# Shaping an antibody interface against a Streptomyces peptidoglycan-binding protein

Target sequence: MPAPPENVYVVKPGDYLAVIARRLNVDWQDLAKVNGLRPPYTILPGQELVIPEAANGGREAPPYPGAGAFVIGRTNPAVVTLDEGLIRGGWTRHHDGNGYQKGPRFTEYTRRNVSDFQRSRPELRADPDGYPGPLTWKLLLS

Starting antibody Fv: VH: DVQLQESGPSLVKPSQTLSLTCSVTGDSITSGIWSWIRKFPGNRLEYMGYVDDIGRTLYNPSLKSRISITRDTSKNQYYLDLNSVTTEDTATYYCANLVDNYWGQGTLVTVSA VL: DIVLTQSPATLSVTPGNSVSLSCRASQSIKNRFHWYQQKSHESPRLLIKAATELVSGIPSRFSGSGSGTDFTLSINSVETEDFGMYFCQQYFSMPFTFGGGTKLEIK

Co-folded model of the target and the binder:
Amino acid sequence: MPAPPENVYVVKPGDYLAVIARRLNVDWQDLAKVNGLRPPYTILPGQELVIPEAANGGREAPPYPGAGAFVIGRTNPAVVTLDEGLIRGGWTRHHDGNGYQKGPRFTEYTRRNVSDFQRSRPELRADPDGYPGPLTWKLLLS
Amino acid sequence: DVQLQESGPSLVKPSQTLSLTCSVTGDSITSGIWSWIRKFPGNRLEYMGYVDDIGRTLYNPSLKSRISITRDTSKNQYYLDLNSVTTEDTATYYCANLVDNYWGQGTLVTVSA
Amino acid sequence: DIVLTQSPATLSVTPGNSVSLSCRASQSIKNRFHWYQQKSHESPRLLIKAATELVSGIPSRFSGSGSGTDFTLSINSVETEDFGMYFCQQYFSMPFTFGGGTKLEIK
């Protein structure tokens, strides 16, 4: 009668819990926990797995605010969110000598720290200009 | 109605420290990025550095061992100190907020023995 | 540092004619680029922001084009108040840098 929730994965022949978790970008232990799976973590084709919503490996980035949010010297609330991701990931080595501080102002230090993140990722390193595009935003804040 | 005004000596001797004040009216220096720029004889402009709304600084690397930009929020002023000057530091010095497009009138500082 | 090269150094024009001023960056700076005018004994005046956006209060005979490395300021039907120096500036990365200027003078 009810359609399955949009957060359900149907197990396919040959699926294994760790592979499913990797494809869904979630922690396999969280996937097991939410679905009541215990060792040996057996799953069967056709079985419905609830996809966990909130884990570090499953964190969903907020919507990308547009490139106009990021101009040296200008303020935007999205920069606070960007800085939270930089700090969480340890992308903070560029600062004025008093440690990296989060805030709404996009600075040259912000740009250099984003560039460090971009250089760390094969998906981003072709143009590590320190200005977050949609992919930088998604990868940093997921 | 935001105004920036440079003040300080017009003549400085080599090896001394060049010290300038920017007085800001119509806006608070605790909001924005407050810069120093200089224009050499021959029309070359050089960005020197800034102090921002929470007191962070960034300096042009060509000047970093000699430059200091500070502020006094109670007077709504920010300052340039440039150490160990030579005749090559002769220029017109501007204070500016480039993001909000405010410029001072500029002050000529001559470095001469 | 990102070098901005302006050409020509001097441009002589009769009022009523149109001109274009060039600025070339040593690397891509996307659209993080401004045009300024500076008349004798005045501070710089922002004309065009973000390479193409006309600043409020600037006459519509001014326009900017380009992105990446090549930028152009166009003045359609030059007026006598337009004579003076023109500088380009990048704000892509610190330190910000300026071009060497183009002097627009009466022919």

The target is a peptidoglycan-binding protein from Streptomyces, or possibly one domain of it. The site consists mostly of loops, which supply Phe70 through Arg74, Asp96, Gln101, Arg105, Thr107, Asp127, Asp129 and Tyr131. Helices contribute Ala67, Glu108, Tyr109, Arg111 and Arg112.

Antibody residues carry the label VH or VL and are numbered sequentially along each chain. Each variant is made from, and compared with, the baseline, meaning the best design so far. All structures, and all gains, losses and ties in binding, are computed estimates rather than measurements.

## CDR-L3 at target Val71

Predicted binding with tryptophan in place of VL Tyr91 is much weaker. Either ring rests against target Val71, so the contacts alone do not explain the loss. The larger indole may fit poorly in a space that suits tyrosine. The starting design remains the baseline.

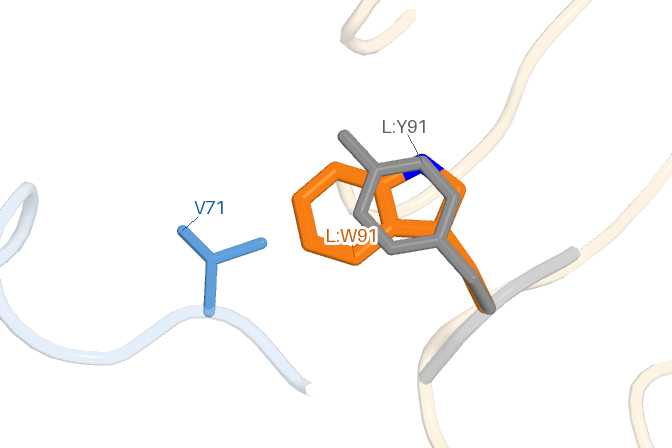
Tryptophan in place of VL Tyr91 beside target Val71, with the old side chain gray, the new one orange and the target blue. Only one of the repeated predictions is pictured each time, with dashes for its possible hydrogen bonds; the text counts only contacts that most of the models share.

## CDR-H2 and CDR-H1

The variant with glutamine in place of VH Ile54 shows much poorer computed binding. Isoleucine only grazes target Gln101, whereas glutamine finds no lasting partner and the antibody shifts on the target. The branched, nonpolar side chain may help position CDR-H2, and it is retained.

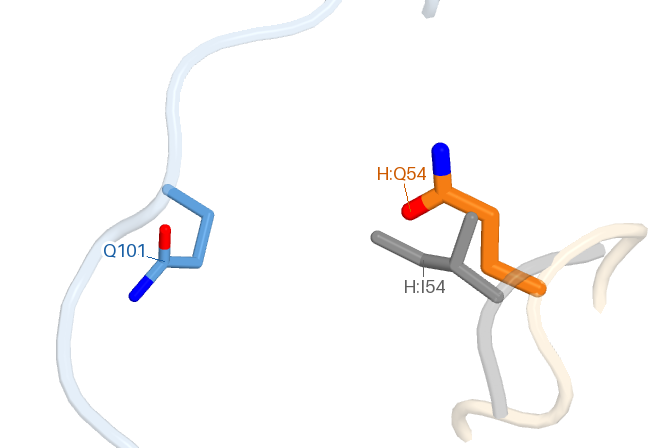
Glutamine in place of VH Ile54, with target Gln101.

Modelled affinity with alanine in place of VH Leu58 stands far below that of the baseline. Leucine lies against target Glu108 and Tyr109, while alanine keeps hold of neither. A methyl group is probably too short to cover this part of the helix, so leucine stays.

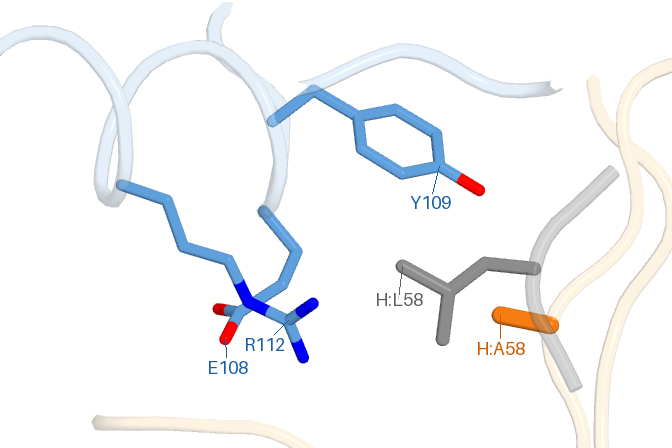
Alanine in place of VH Leu58, with target Glu108, Tyr109 and Arg112.

With methionine in place of VH Ile33, binding is predicted to be much stronger. Isoleucine contacts target Gly73 and Arg105. Methionine keeps only Gly73, but elsewhere the backbone of VH Thr57 gains a hydrogen bond to target Asp96. A flexible, unbranched side chain may settle more comfortably against the backbone that glycine leaves exposed. This variant becomes the baseline.

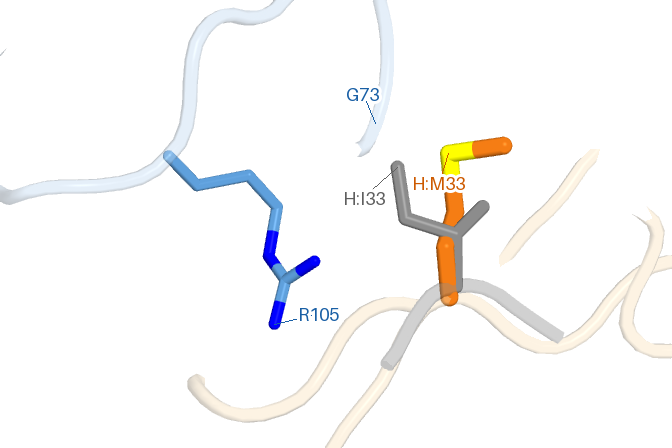
Methionine in place of VH Ile33, with target Gly73 and Arg105.

## The CDR3 loops near target Tyr131 and Val71 to Arg74

The variant with glycine in place of VL Phe92 shows essentially unchanged predicted binding. The ring's packing against target Asp129 and Tyr131 disappears, but the backbone hydrogen bond to Tyr131 survives. VL Arg32 trades its hydrogen bond to the backbone of target Phe70 for a salt bridge with target Asp129, and the bond from VH Thr57 to target Asp96 is lost. The new charge pair may offset these losses. The baseline keeps phenylalanine.

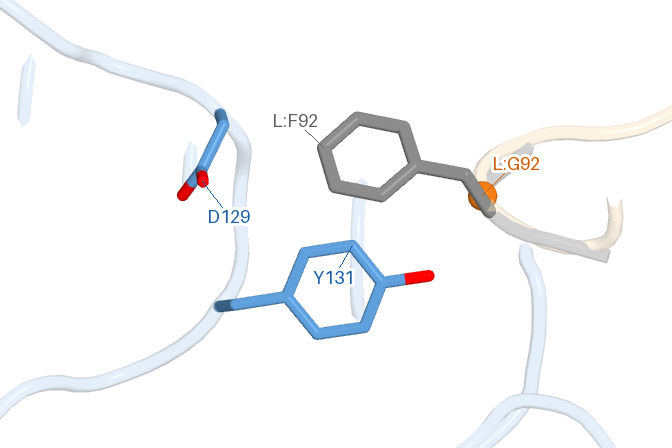
Glycine in place of VL Phe92, with target Asp129 and Tyr131.

Computed affinity with lysine in place of VL Tyr91 stands below that of the baseline. Lysine gives up the packing against target Val71 and merely brushes target Ile72 and Tyr131. VH Thr57 also loses its bond to target Asp96. A charged, flexible chain seems a poor substitute for a ring beside nonpolar valine, and it is not adopted.

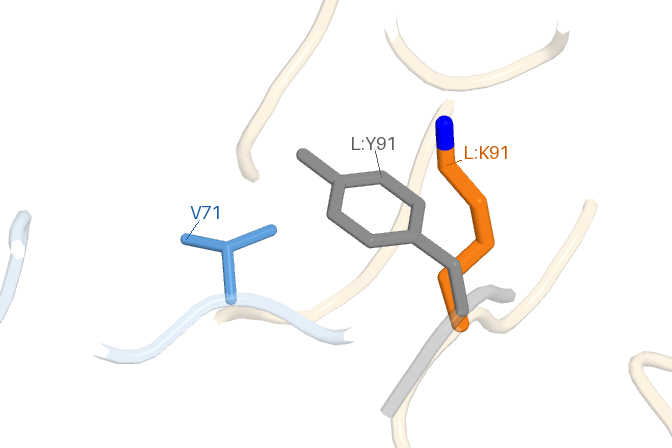
Lysine in place of VL Tyr91, with target Val71.

Expected binding with aspartate in place of VH Val99 is much weaker. Valine sits against target Gly73, whereas aspartate lies against target Arg74 and forms a salt bridge with it. The bond between VH Thr57 and target Asp96 again disappears. The salt bridge plausibly fails to repay the cost of stripping water from a carboxylate and losing a nonpolar contact. Valine stays.

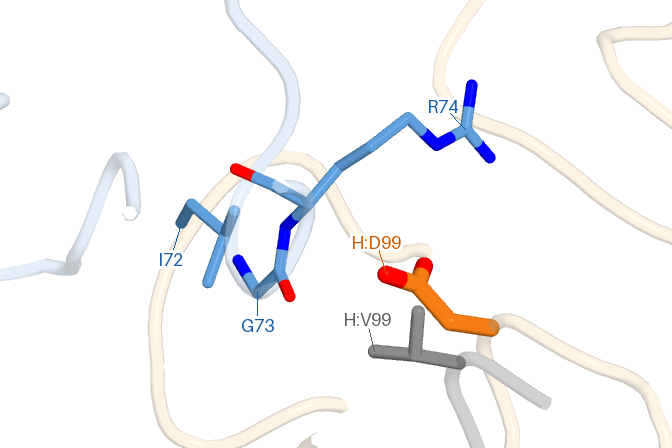
Aspartate in place of VH Val99, with target Ile72, Gly73 and Arg74.

The variant with aspartate in place of VL Tyr91 shows poorer modelled binding. Firm contact with target Val71 gives way to glancing contact with Val71, Ile72 and Tyr131, and VH Thr57 releases target Asp96. Since a larger ring and both kinds of charge fare worse, this position appears to need tyrosine's size as well as its uncharged surface. The baseline is unchanged.

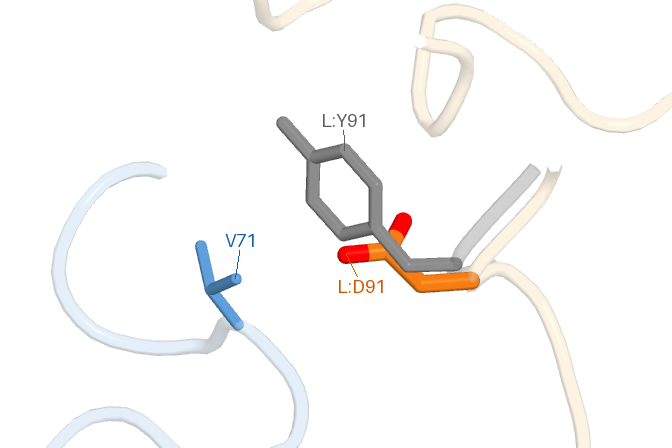
Aspartate in place of VL Tyr91, with target Val71.

## Around target Ile72 and the Glu108 helix

Predicted affinity with threonine in place of VL Ser93 stands about level with that of the baseline. Serine skims target Ile72, Glu108 and Arg111, while threonine settles against Arg111. The added methyl group evidently fits but contributes little, and serine is kept.

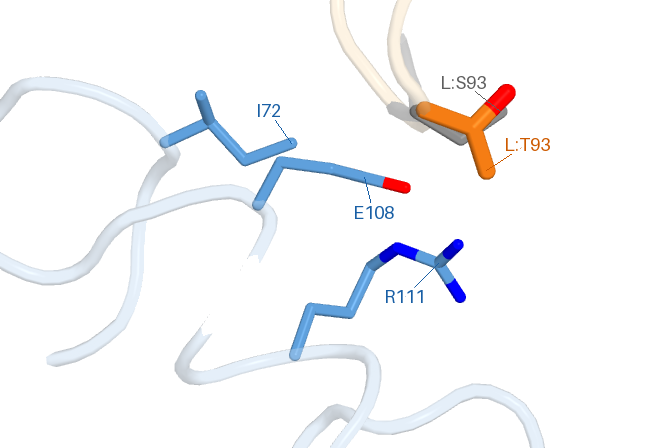
Threonine in place of VL Ser93, with target Ile72, Glu108 and Arg111.

Computed binding with lysine in place of VL Met94 is much weaker. Methionine lies along target Glu108 and hydrogen-bonds to it through the antibody backbone. Lysine might seem a natural partner for glutamate, but the variant cannot be placed reliably on the target, so its contacts are unknown. One possibility is that its charge is unwelcome near target Ile72 and Arg112. Methionine stays.

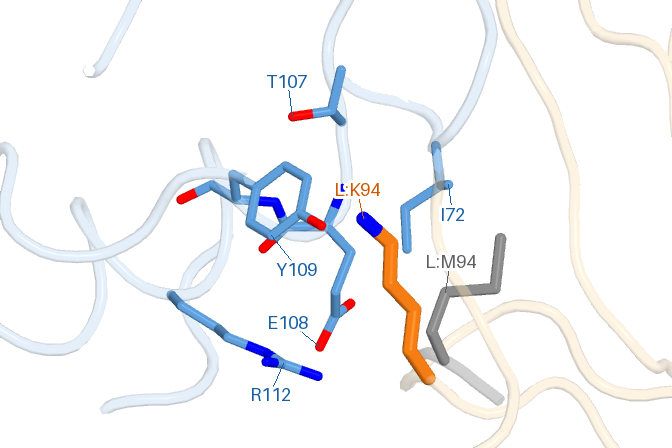
Lysine in place of VL Met94, overlaid on the baseline pose with target Ile72, Thr107, Glu108, Tyr109 and Arg112.

The variant with tyrosine in place of VL Ser93 shows much poorer predicted binding. No dependable arrangement of the complex emerges to compare with serine's light contacts. Given that threonine is tolerated, the likely problem is too little room for a ring among target Ile72, Glu108 and Arg111. The replacement is dropped.

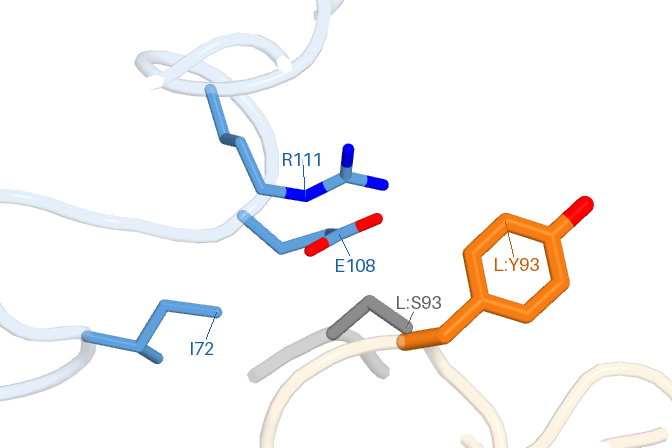
Tyrosine in place of VL Ser93, overlaid on the baseline pose with target Ile72, Glu108 and Arg111.

Modelled affinity with arginine in place of VH Tyr50 stands far below that of the baseline. Tyrosine makes only marginal contact with target Thr107 and Tyr109, and with arginine the antibody's position becomes uncertain. A long, charged side chain may be hard to accommodate here, although no contacts confirm this. The baseline holds.

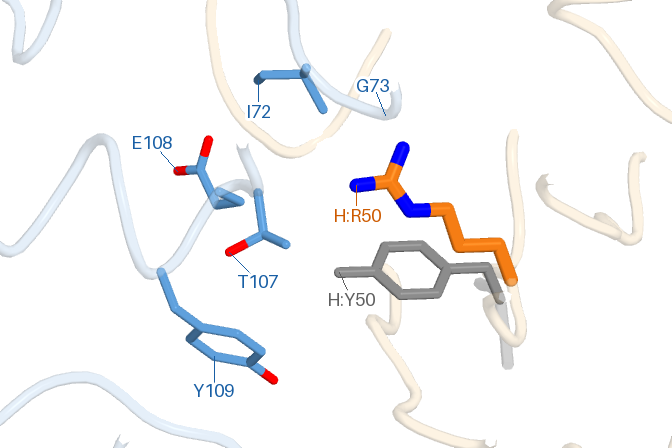
Arginine in place of VH Tyr50, overlaid on the baseline pose with target Ile72, Gly73, Thr107, Glu108 and Tyr109.

With tyrosine in place of VL Phe96, binding is expected to be much weaker. Phenylalanine presses against target Ile72, whereas tyrosine only just reaches target Ile72 and Glu108. The added hydroxyl group needs both space and a polar partner, and probably disturbs a close nonpolar fit. Phenylalanine is retained.

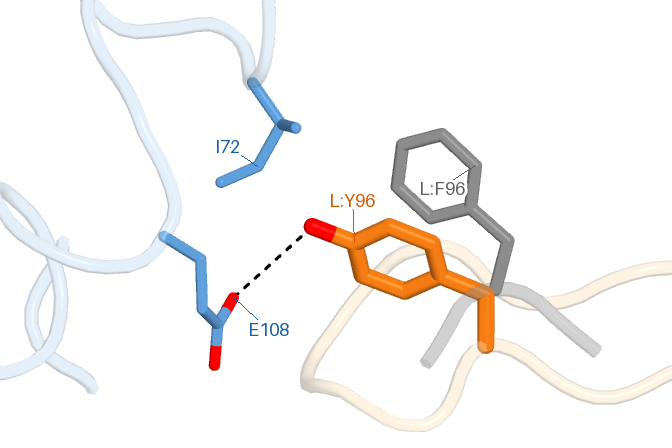
Tyrosine in place of VL Phe96, with target Ile72 and Glu108.

The variant with proline in place of VH Tyr50 shows better predicted binding. Tyrosine's faint contacts with target Thr107 and Tyr109 vanish, and proline makes no persistent contact of its own. However, VH Asp52 and VH Asp53 now pack against target Arg105, while the bond from VH Thr57 to target Asp96 is lost. Compact, uncharged proline may let CDR-H2 settle around Arg105 in a way that tyrosine and arginine do not. This replacement is carried forward.

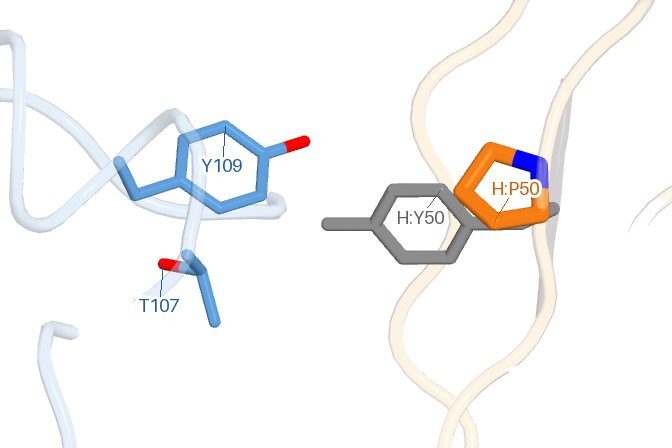
Proline in place of VH Tyr50, with target Thr107 and Tyr109.

## The whole interface

The best design overall has methionine in place of VH Ile33 and proline in place of VH Tyr50. Its predicted binding is much stronger than that of the starting antibody, and its interface is modelled with confidence.

Final antibody Fv: VH: DVQLQESGPSLVKPSQTLSLTCSVTGDSITSGMWSWIRKFPGNRLEYMGPVDDIGRTLYNPSLKSRISITRDTSKNQYYLDLNSVTTEDTATYYCANLVDNYWGQGTLVTVSA VL: DIVLTQSPATLSVTPGNSVSLSCRASQSIKNRFHWYQQKSHESPRLLIKAATELVSGIPSRFSGSGSGTDFTLSINSVETEDFGMYFCQQYFSMPFTFGGGTKLEIK

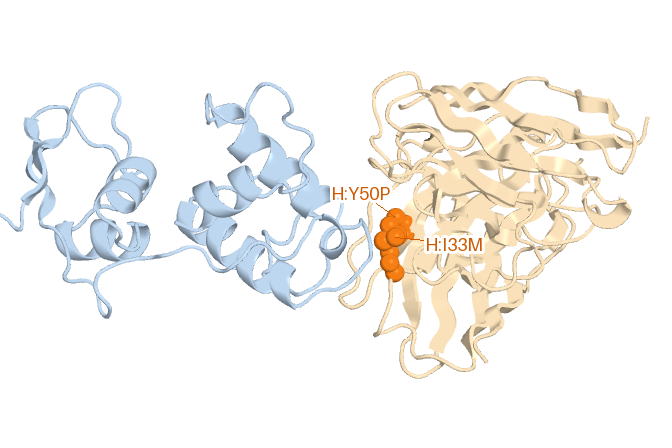
The final complex, with the target pale blue, the antibody pale orange and the side chains of VH Met33 and VH Pro50 as orange spheres.

The predictions favor uncharged, closely fitting side chains along the target's Val71 to Gly73 stretch: VL Tyr91 on Val71, VL Phe96 on Ile72, and VH Met33 and VH Val99 on Gly73. Against the target helix they favor substantial nonpolar side chains, with VH Leu58 covering Glu108 and Tyr109 and VL Met94 lying along Glu108. They also prefer VH Ile54 beside target Gln101, proline at VH 50 and a small residue at VL 93. At VL 92, where the backbone bonds to target Tyr131, the ring appears dispensable.

Salt bridges join VH Asp53 to target Arg105 and VL Lys30 to target Asp127 and Asp129 in both the starting and final models, although no variant tests their worth. The changes to avoid, by these predictions, are new charges at VL 91, VL 94, VH 50 and VH 99, even where an opposite charge lies nearby; oversized side chains at VL 91 and VL 93; added polarity at VL 96 and VH 54; and shortening VH Leu58.